# Lecture notes: substitutions in a nanobody against a HEAT repeat protein

The target is a HEAT repeat-containing protein from Paenibacillaceae; the sequence used may be only one domain of it. The binder is a nanobody, numbered sequentially along the chain shown. Every structure and every outcome below was computed by a prediction model, and nothing was measured at the bench.

Target sequence: MTSREDEIDDAVMDLSKFDDDQVIQILMKVANDVSFDYMIRASAGESLAEIWLRTSSIDFIQLGSLSEVALNEALSLIKSKRISWYKTFLELFPLKVV

Starting binder sequence: EVQLVESGGGLVQPGGSLRLSCAASGFTVSDYLLAWFRQAPGKEREGVSGIYPSDGRTYYADSVKGRFTISSDNAKNTVYLQMNSLRPEDTAVYYCARINDDPDDDDEPADRFYWGKGTLVTVSS

A model of the two together, with the target as the first chain:
């Protein structure tokens, strides 16, 4: 692993401490940008889910638009922390679970 | 009281079109996620399309992308589903639903959404 990738991953994970729209949009962009390593994209998905869980405010359309690796990380946390949101997502987006 | 009333279903030939309407009352559609679901005989109810009428963002199930269009008229408190290029596998009862923002943590779908009564769409030659 590289020091640069670790620094980026740490920064992406640290963004979960904020909740303004600019941070959400940055995380959405990182989560869906294949130029980032899959682990960094996964961390972006997790950070989005952490923000939504902390603020008790989820955006199901944003969740459904995440790349596969980011979506899987976000859903894993949502399933663990708020099962009703997980079940709602599965009903809204059939065949998105991988 | 939250109410959702679907209309516009009917019998149509393959390749045809139908437009479904969902008239909402007891809440303002621009405050919530609204979605269309469908349930074919012998199958589980599945999501078809959804909209946040506040900003117009939408989503579609892969099986309907390019053929179905969801929209809203916020002044009429109404959501629509335009269905084009209909296929026999689109035959189902179509339900309008509003998300429940704070559902109980149980397994019942009725607690995660407010449901309309449904409107039947039959695609057959």
């Amino acid at each position: 692993m590289t020091s640069r990738e670790d620094e980026i991953d740490d920064a992406v994970m640290d963004l979960s401490k904020f909740d303004d729209d600019q941070v959400i949009q940055i995380l959405m962009k990182v989560a869906n940008d294949v130029s980032f390593d899959y682990m960094i994209r996964a961390s972006a998905g997790e950070s989005l889910a952490e923000i939504w869980l902390r603020t008790s405010s989820i955006d199901f359309i944003q969740l459904g638009s995440l790349s596969e690796v980011a979506l899987n990380e976000a859903l894993s946390l949502i399933k663990s922390k708020r099962i009703s949101w997980y079940k709602t997502f599965l009903e809204l987006f059939p065949l998105k679970v991988v | 009281e939250v109410q959702l009333v679907e209309s516009g279903g009917g019998l149509v030939q393959p390749g045809g079109s139908l437009r479904l309407s969902c008239a909402a009352s007891g809440f303002t559609v621009s405050d919530y996620l609204l979605a269309w679901f469908r349930q074919a005989p012998g199958k589980e109810r599945e999501g078809v399309s959804g909209i946040y009428p506040s900003d117009g963002r939408t989503y579609y199930a892969d099986s309907v992308k390019g053929r179905f269009t969801i929209s809203s008229d916020n002044a009429k408190n109404t959501v629509y589903l335009q269905m084009n290029s209909l296929r026999p596998e689109d035959t189902a009862v179509y339900y309008c639903a509003r998300i429940n923002d704070d559902p109980d943590d149980d397994d019942e779908p009725a607690d995660r959404f407010y449901w309309g009564k449904g409107t039947l769409v039959t695609v057959s030659s």

In the starting model, the binder sat across target helices and the loops beside them. Leu33 in CDR1 met a greasy patch of target Phe60, Ile61 and Leu92. In CDR2, Tyr52 and Tyr59 lay over Ile61, while Arg57 paired with target Asp59. The long, acidic CDR3 ran past target Arg82, Ser84 and Lys87, with Ile99 and Phe113 making nonpolar contacts. Framework Phe37 touched Glu91 and Leu92. Each design below was compared with the incumbent, and its substitutions were carried forward only if it was predicted to do better.

1. The first design combined Leu33 to Ile in CDR1 with Pro103 to Gly in CDR3. Leu33 had touched target Phe60, Ile61 and Leu92; Pro103 had rested on Ser84. Binding was evaluated computationally for the pair, which was predicted to hurt binding. Ile33 lost Leu92, and Gly103 made only slight contact with Arg82 and Ser84. The likely reason is lost nonpolar surface, though the pair cannot say which substitution mattered more.

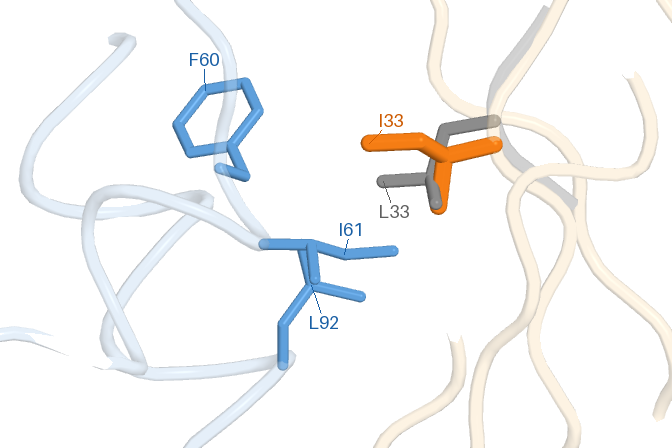
Close-up of Leu33 to Ile, with target Phe60, Ile61 and Leu92; old side chain gray, new one orange, target residues blue. The close-ups each come from a single predicted structure, whose polar contacts are dashed; only those that persist from model to model count as bonds in the text.

2. The next design joined Tyr59 to Trp in CDR2 with Asp107 to Tyr in CDR3. Tyr59 had covered target Ile61, Leu92 and Phe93 and hydrogen-bonded to the backbone of Leu92; Asp107 had formed a salt bridge with Lys87. Relative to the incumbent, the pair was predicted to make the interaction with the target much weaker. The model gave no reliable placement for either new side chain, so contacts cannot explain the loss or divide the blame.

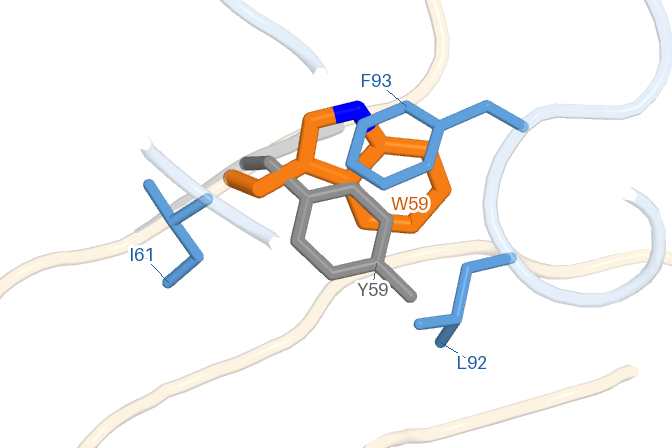
Close-up of Tyr59 to Trp, with target Ile61, Leu92 and Phe93.

3. Here Arg112 to Lys was tried alone, late in CDR3. Arg112 had bridged to target Glu91 and lain against Lys87 and Thr88, with its own positive charge uncomfortably near that of Lys87. My guess, from the prediction, is that Arg112 to Lys weakens binding severely. The charge was kept, yet the new side chain could not be placed with confidence, and the contacts offer no explanation.

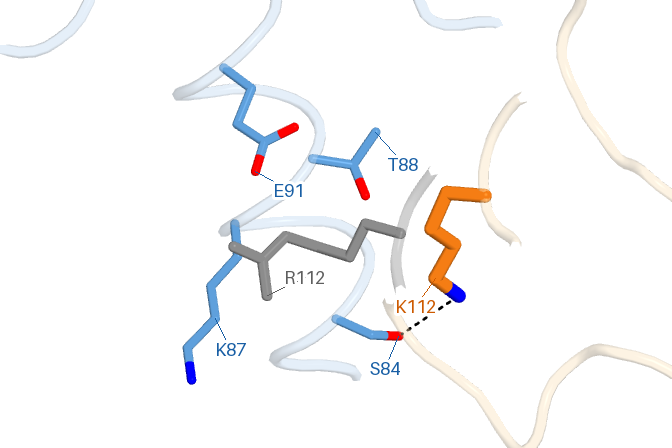
Close-up of Arg112 to Lys, with target Ser84, Lys87, Thr88 and Glu91.

4. This design carried Tyr59 to Arg, replacing the CDR2 aromatic that touched target Ile61, Leu92 and Phe93 and bonded to the backbone of Leu92. The Tyr59 to Arg variant probably binds less strongly, according to the model. Arg59 gained a salt bridge with Asp59 and touched Ile61 and Gln62, but the binder shifted and Leu33 lost Ile61 and Leu92. A likely reason is that the new charge pair did not repay the nonpolar contact given up.

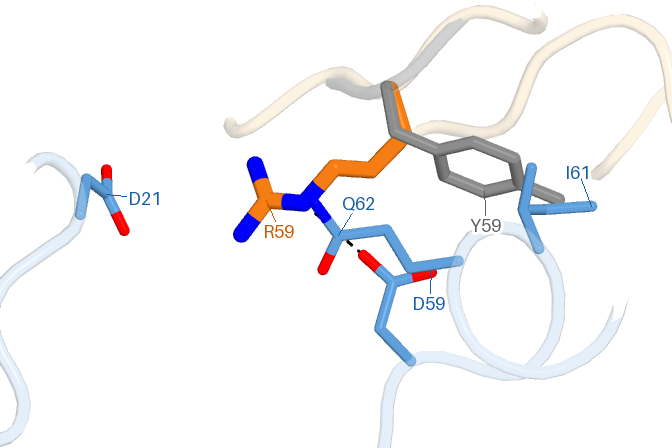
Close-up of Tyr59 to Arg, with target Asp21, Asp59, Ile61 and Gln62; the old binder is laid onto the new pose.

5. Next came Asp105 to Tyr in CDR3. Asp105 had hydrogen-bonded to target Ser84 and touched Ile83. Asp105 to Tyr likely makes the binder, relative to the incumbent, a looser one by prediction. Tyr105 still lay against Ser84, but the hydrogen bond and the Ile83 contact were gone. Losing a small, polar partner for Ser84 probably contributed.

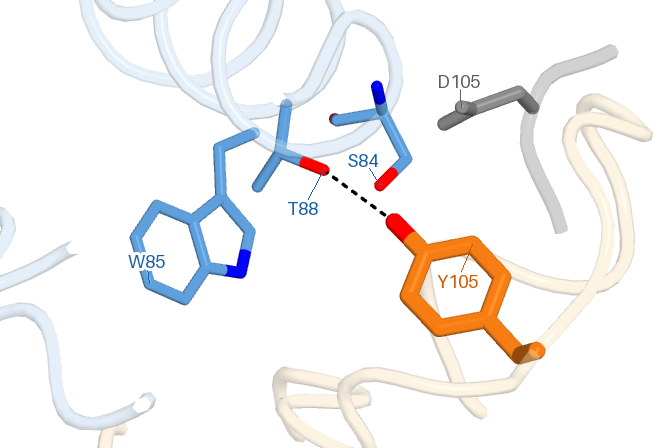
Close-up of Asp105 to Tyr, with target Ser84, Trp85 and Thr88; the old binder is laid onto the new pose.

6. Position 112 was revisited with Arg112 to Leu, removing the charge that had bridged to target Glu91 and sat near Lys87. Entry note: the Arg112 to Leu variant is predicted to bind the target about as tightly as the incumbent. Leu112 kept contact with Lys87 alone, while Leu33 lost Phe60 and Phe37 lost Leu92. Perhaps losing the bridge to Glu91 was offset by removing a like charge from beside Lys87. The incumbent stayed as it was.

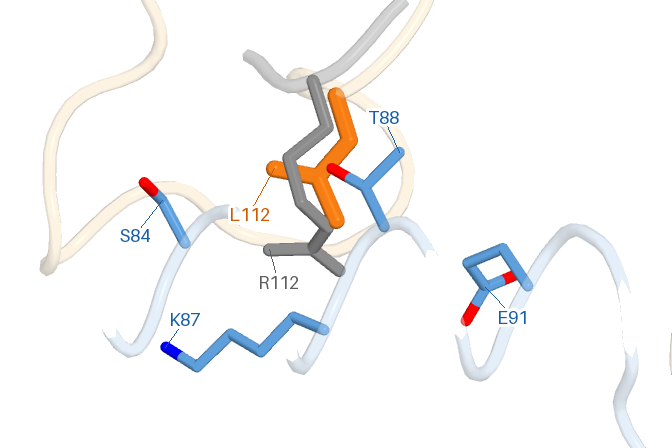
Close-up of Arg112 to Leu, with target Ser84, Lys87, Thr88 and Glu91.

7. Leu33 to Gly emptied the CDR1 position that had touched target Phe60, Ile61 and Leu92. Binding was evaluated in the model for this substitution, which was predicted to hurt binding. Gly33 made no lasting contact with the target. Ile99 picked up Leu92 but let go of Thr88, which evidently was not enough. The simplest inference is that the greasy patch needs a side chain here.

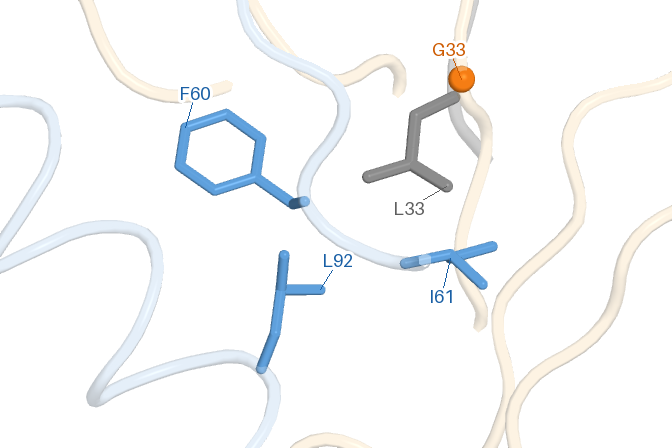
Close-up of Leu33 to Gly, with target Phe60, Ile61 and Leu92.

8. Asp107 to Tyr was now tested by itself. Asp107 had formed a salt bridge with target Lys87. Relative to the incumbent, Asp107 to Tyr was predicted to make the interaction with the target weaker. Tyr107 only grazed Ile83. Loss of a negative charge opposite Lys87 is a reasonable explanation. The drop was smaller than for the earlier pair with Trp59, which hints that Trp59 did harm too.

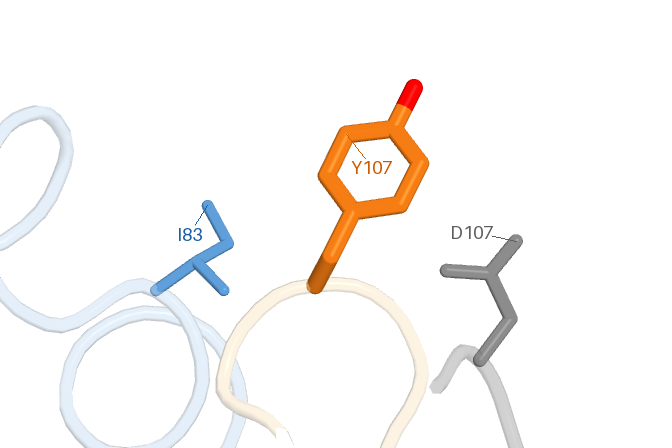
Close-up of Asp107 to Tyr, with target Ile83; the old binder is laid onto the new pose.

9. Arg57 to Ser shortened a CDR2 side chain that had bridged to target Asp59 and lain along Ile61. My guess, from the prediction, is that Arg57 to Ser strengthens binding. Ser57 kept only a faint touch on Ile61, and binder Asp55 now sat near target Asp59, a like charge. On paper these contacts look poorer, so they do not explain the gain. Ser57 was carried forward into the new incumbent.

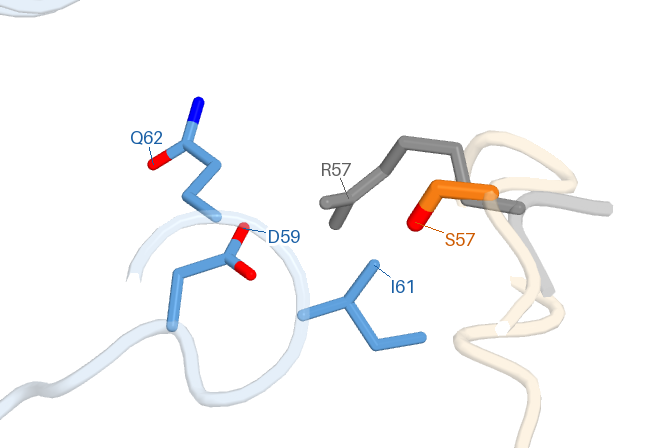
Close-up of Arg57 to Ser, with target Asp59, Ile61 and Gln62.

10. On the Ser57 background, Tyr59 to Arg was paired with Pro109 to Val in CDR3. Tyr59 still covered target Ile61, Leu92 and Phe93 and bonded to the backbone of Leu92; Pro109 touched Glu91. The paired variant probably binds much less strongly, the model suggests. Neither new side chain could be placed reliably. Arg59 had already looked unfavorable alone, but the part played by Val109 remains unknown.

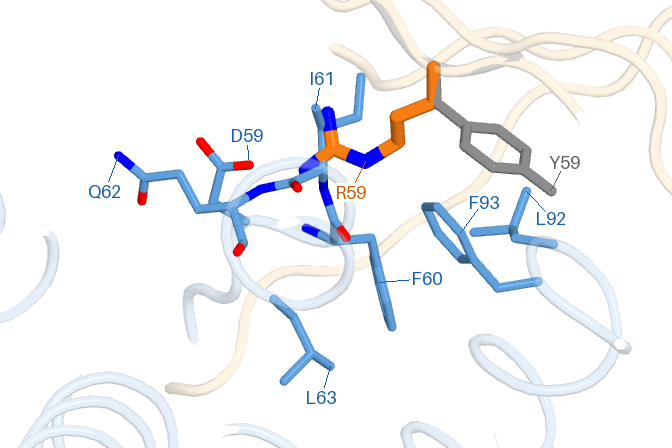
Close-up of Tyr59 to Arg, with target Asp59, Phe60, Ile61, Gln62, Leu63, Leu92 and Phe93; the variant is laid onto the earlier design's pose.

11. This design combined Ile51 to Leu in CDR2 with Pro103 to Val in CDR3. Ile51 had only brushed target Ile61, and Pro103 rested on Ser84. The two substitutions likely make the binder, relative to the incumbent, a far looser one by prediction. Leu51 brushed Ile61 as before, and Val103 kept just a light touch on Ser84. Such small changes do not account for so large a loss, and the two effects cannot be separated.

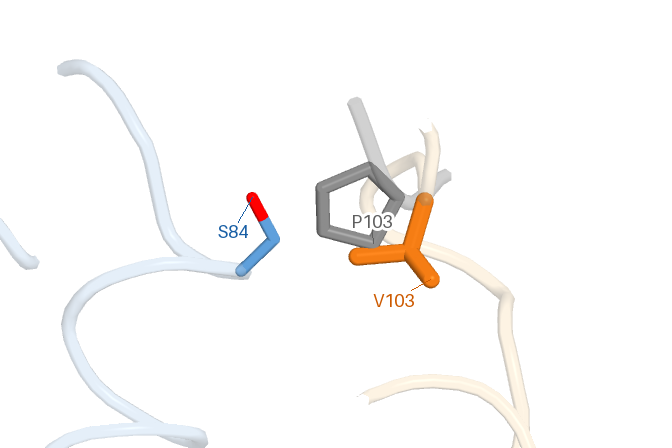
Close-up of Pro103 to Val, with target Ser84.

12. Asp102 to Glu lengthened an acidic CDR3 side chain by one carbon. In the incumbent, Asp102 had little more than a glancing contact with target Arg82. Entry note: the Asp102 to Glu variant is predicted to bind the target about as tightly as the incumbent. Glu102 made no lasting contact. With so little to lose and the negative charge retained, a neutral result is unsurprising. Asp102 stayed.

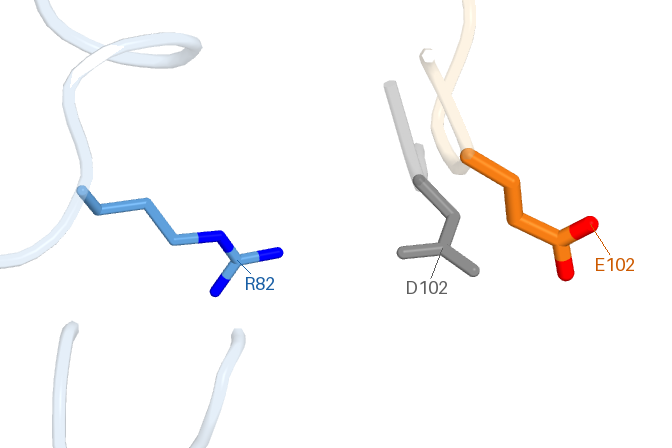
Close-up of Asp102 to Glu, with target Arg82.

13. Thr58 to Ser in CDR2 was combined with Asp101 to Pro in CDR3. Thr58 had barely met target Ile61, and Asp101 had no steady contact. Binding was evaluated in the model for the pair, which was predicted to help binding. Ser58 changed little, while the backbone of Pro101 hydrogen-bonded to Trp85. Ile99 gained Leu92, Arg112 gained Ser84, and Leu33 lost Leu92. The new bond may have helped, but credit belongs to the pair. Both substitutions joined Ser57 in the incumbent.

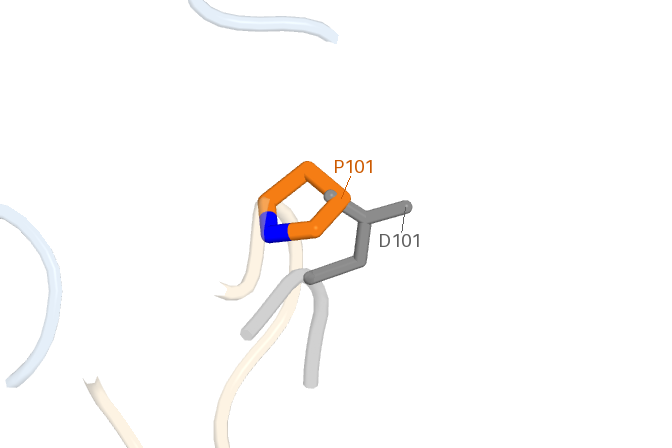
Close-up of Asp101 to Pro; no target residue is close enough to be drawn.

14. Tyr59 to Arg was tried alone once more, now on this improved background. Tyr59 had the same contacts with target Ile61, Leu92 and Phe93, plus its bond to the backbone of Leu92. Relative to the incumbent, Tyr59 to Arg was predicted to make the interaction with the target much weaker. Arg59 again bridged to Asp59 and touched Ile61, and the binder shifted; Tyr52 lost its bond to the backbone of Phe60. As before, charge seems a poor substitute for the aromatic ring.

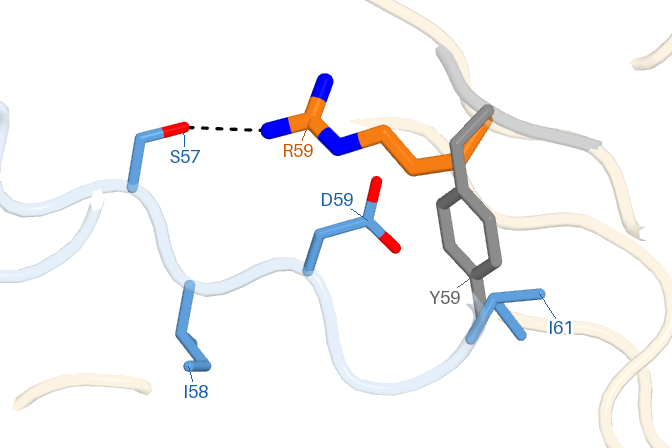
Close-up of Tyr59 to Arg, with target Ser57, Ile58, Asp59 and Ile61; the old binder is laid onto the new pose.

15. Pro103 to Leu changed the CDR3 residue resting on target Ser84. My guess, from the prediction, is that Pro103 to Leu leaves binding about unchanged. The backbone of Leu103 hydrogen-bonded to Ser84, while Arg112 lost its salt bridge with Glu91. Those changes may roughly cancel. Pro103 was retained.

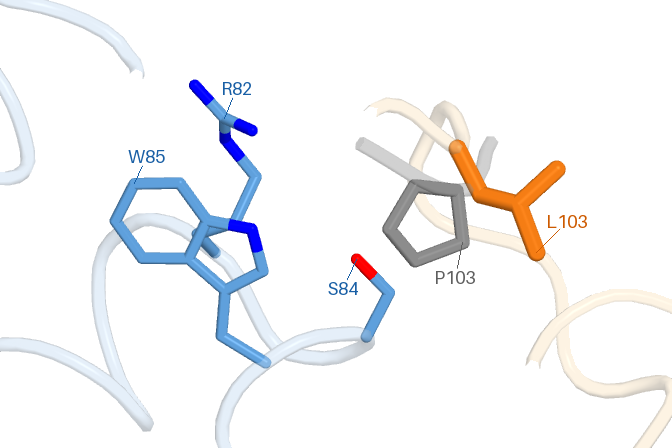
Close-up of Pro103 to Leu, with target Arg82, Ser84 and Trp85.

16. Asp106 to Ser altered a CDR3 residue with no steady target contact. The Asp106 to Ser variant probably binds more strongly, by the model's estimate. Ser106 made no steady contact either, but its surroundings rearranged: Leu33 regained Leu92, and Pro103 reached Phe60 and made a backbone hydrogen bond to Ser84. Pro101 lost its bond to Trp85. Removing one negative charge from a crowded acidic loop may have eased repulsion within it. Ser106 was carried forward.

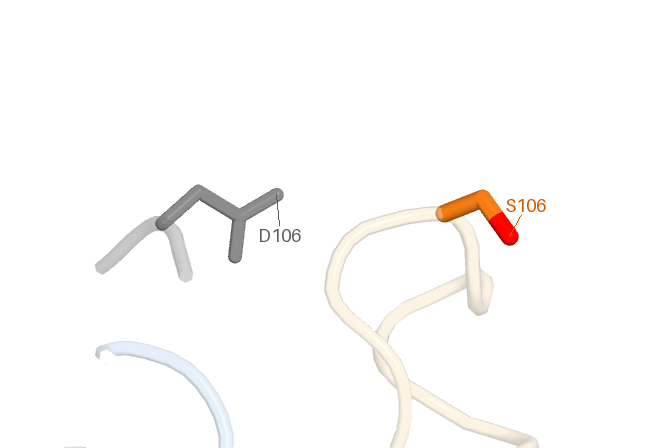
Close-up of Asp106 to Ser, with the old binder laid onto the new pose; no target residue is close enough to be drawn.

17. Tyr52 to Arg replaced a CDR2 aromatic that lay on target Ile61 and hydrogen-bonded to the backbone of Phe60. Tyr52 to Arg likely makes the binder, relative to the incumbent, a much looser one by prediction. Arg52 formed a salt bridge with Asp59, yet Leu33 lost Leu92 and Tyr59 lost Ile61. Once again, a charge pair probably failed to replace nonpolar contact.

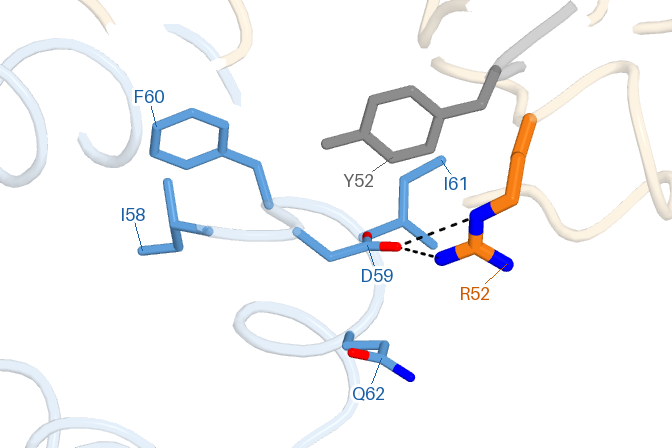
Close-up of Tyr52 to Arg, with target Ile58, Asp59, Phe60, Ile61 and Gln62.

18. Ile99 to Val and Pro101 to Ile were made together in CDR3. Ile99 had touched target Leu92; Pro101 had made faint contact with Ile58 and Phe60. Entry note: this double variant is predicted to bind the target about as tightly as the incumbent. Val99 met Phe60, Thr88 and Leu92, and Ile101 met Ile58 and Trp85, with backbone hydrogen bonds to Arg82 and Trp85. Pro103, however, lost Phe60, Trp85 and its bond to Ser84, which may have balanced the gains.

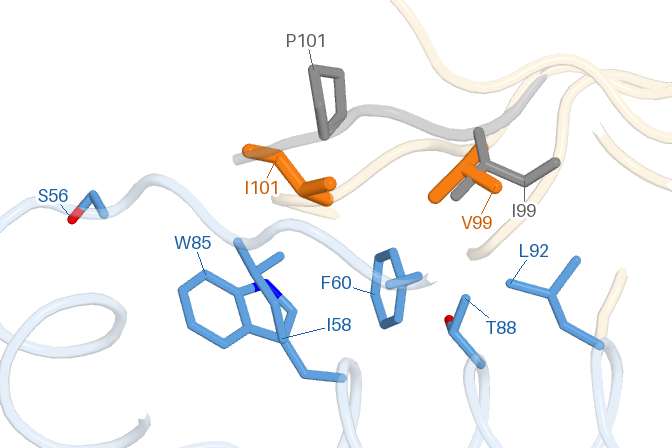
Close-up of Pro101 to Ile and Ile99 to Val, with target Ser56, Ile58, Phe60, Trp85, Thr88 and Leu92; the old binder is laid onto the new pose.

19. Val29 to Ile enlarged a CDR1 side chain that had no steady contact with the target. Binding was evaluated in the model for Val29 to Ile, which was predicted neither to help nor to hurt binding. Ile29 made no steady contact either, consistent with a position away from the interface. Val29 stayed.

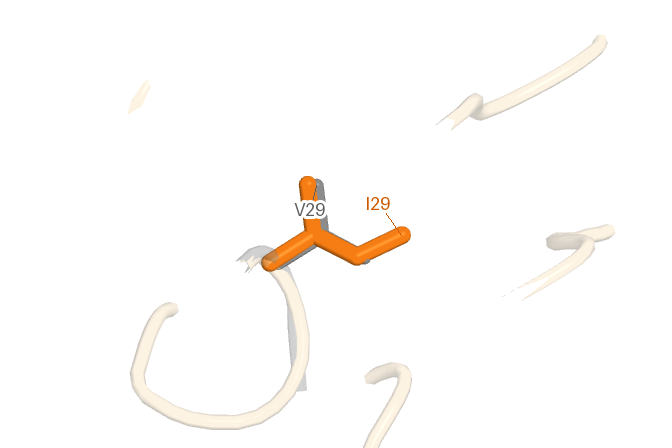
Close-up of Val29 to Ile; no target residue is close enough to be drawn.

The best design overall was therefore the one from paragraph 16, carrying Arg57 to Ser, Thr58 to Ser, Asp101 to Pro and Asp106 to Ser. It was predicted to bind far better than the starting design, with a confidently modelled interface.

Final binder sequence: EVQLVESGGGLVQPGGSLRLSCAASGFTVSDYLLAWFRQAPGKEREGVSGIYPSDGSSYYADSVKGRFTISSDNAKNTVYLQMNSLRPEDTAVYYCARINPDPDDSDEPADRFYWGKGTLVTVSS

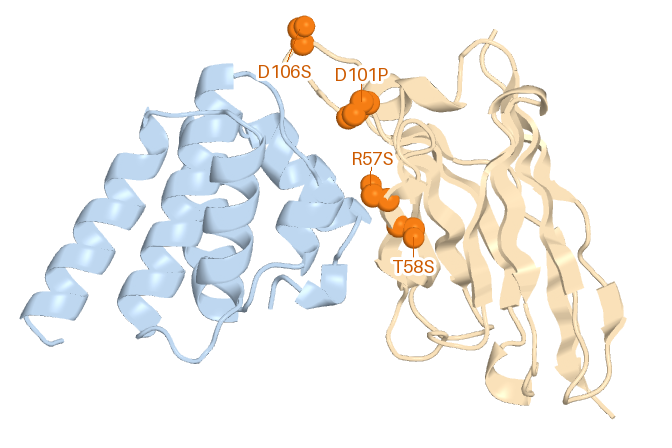
The whole final complex, target pale blue and binder pale orange, with side chains that differ from the start as orange spheres.

What does this target want from a binder? The predictions favor nonpolar and aromatic side chains over the patch formed by target Phe60, Ile61 and Leu92. Leu33 suited it; Gly was worse alone, and Ile was worse in a pair. Tyr was favored at 52 and 59. Arg at either position lost ground despite bridging to Asp59, so avoid trading these rings for charge. Trp59 was tested only in a pair, and its failure is less certain evidence.

Around target Ser84 and Lys87, the predictions favor keeping Asp105 and Asp107 rather than Tyr, though both were tested only in the starting design. Position 103 accepted Pro or Leu; Gly and Val appeared only in losing pairs. At 112, Leu was tolerated where Lys was not, so positive charge alone is no guide.

Finally, residues with few contacts can still matter. Ser was favored over Arg at 57 and over Asp at 106, while Ser58 and Pro101 helped only as a pair, their shares unknown. Judge a substitution by the whole predicted interface, not by one new salt bridge.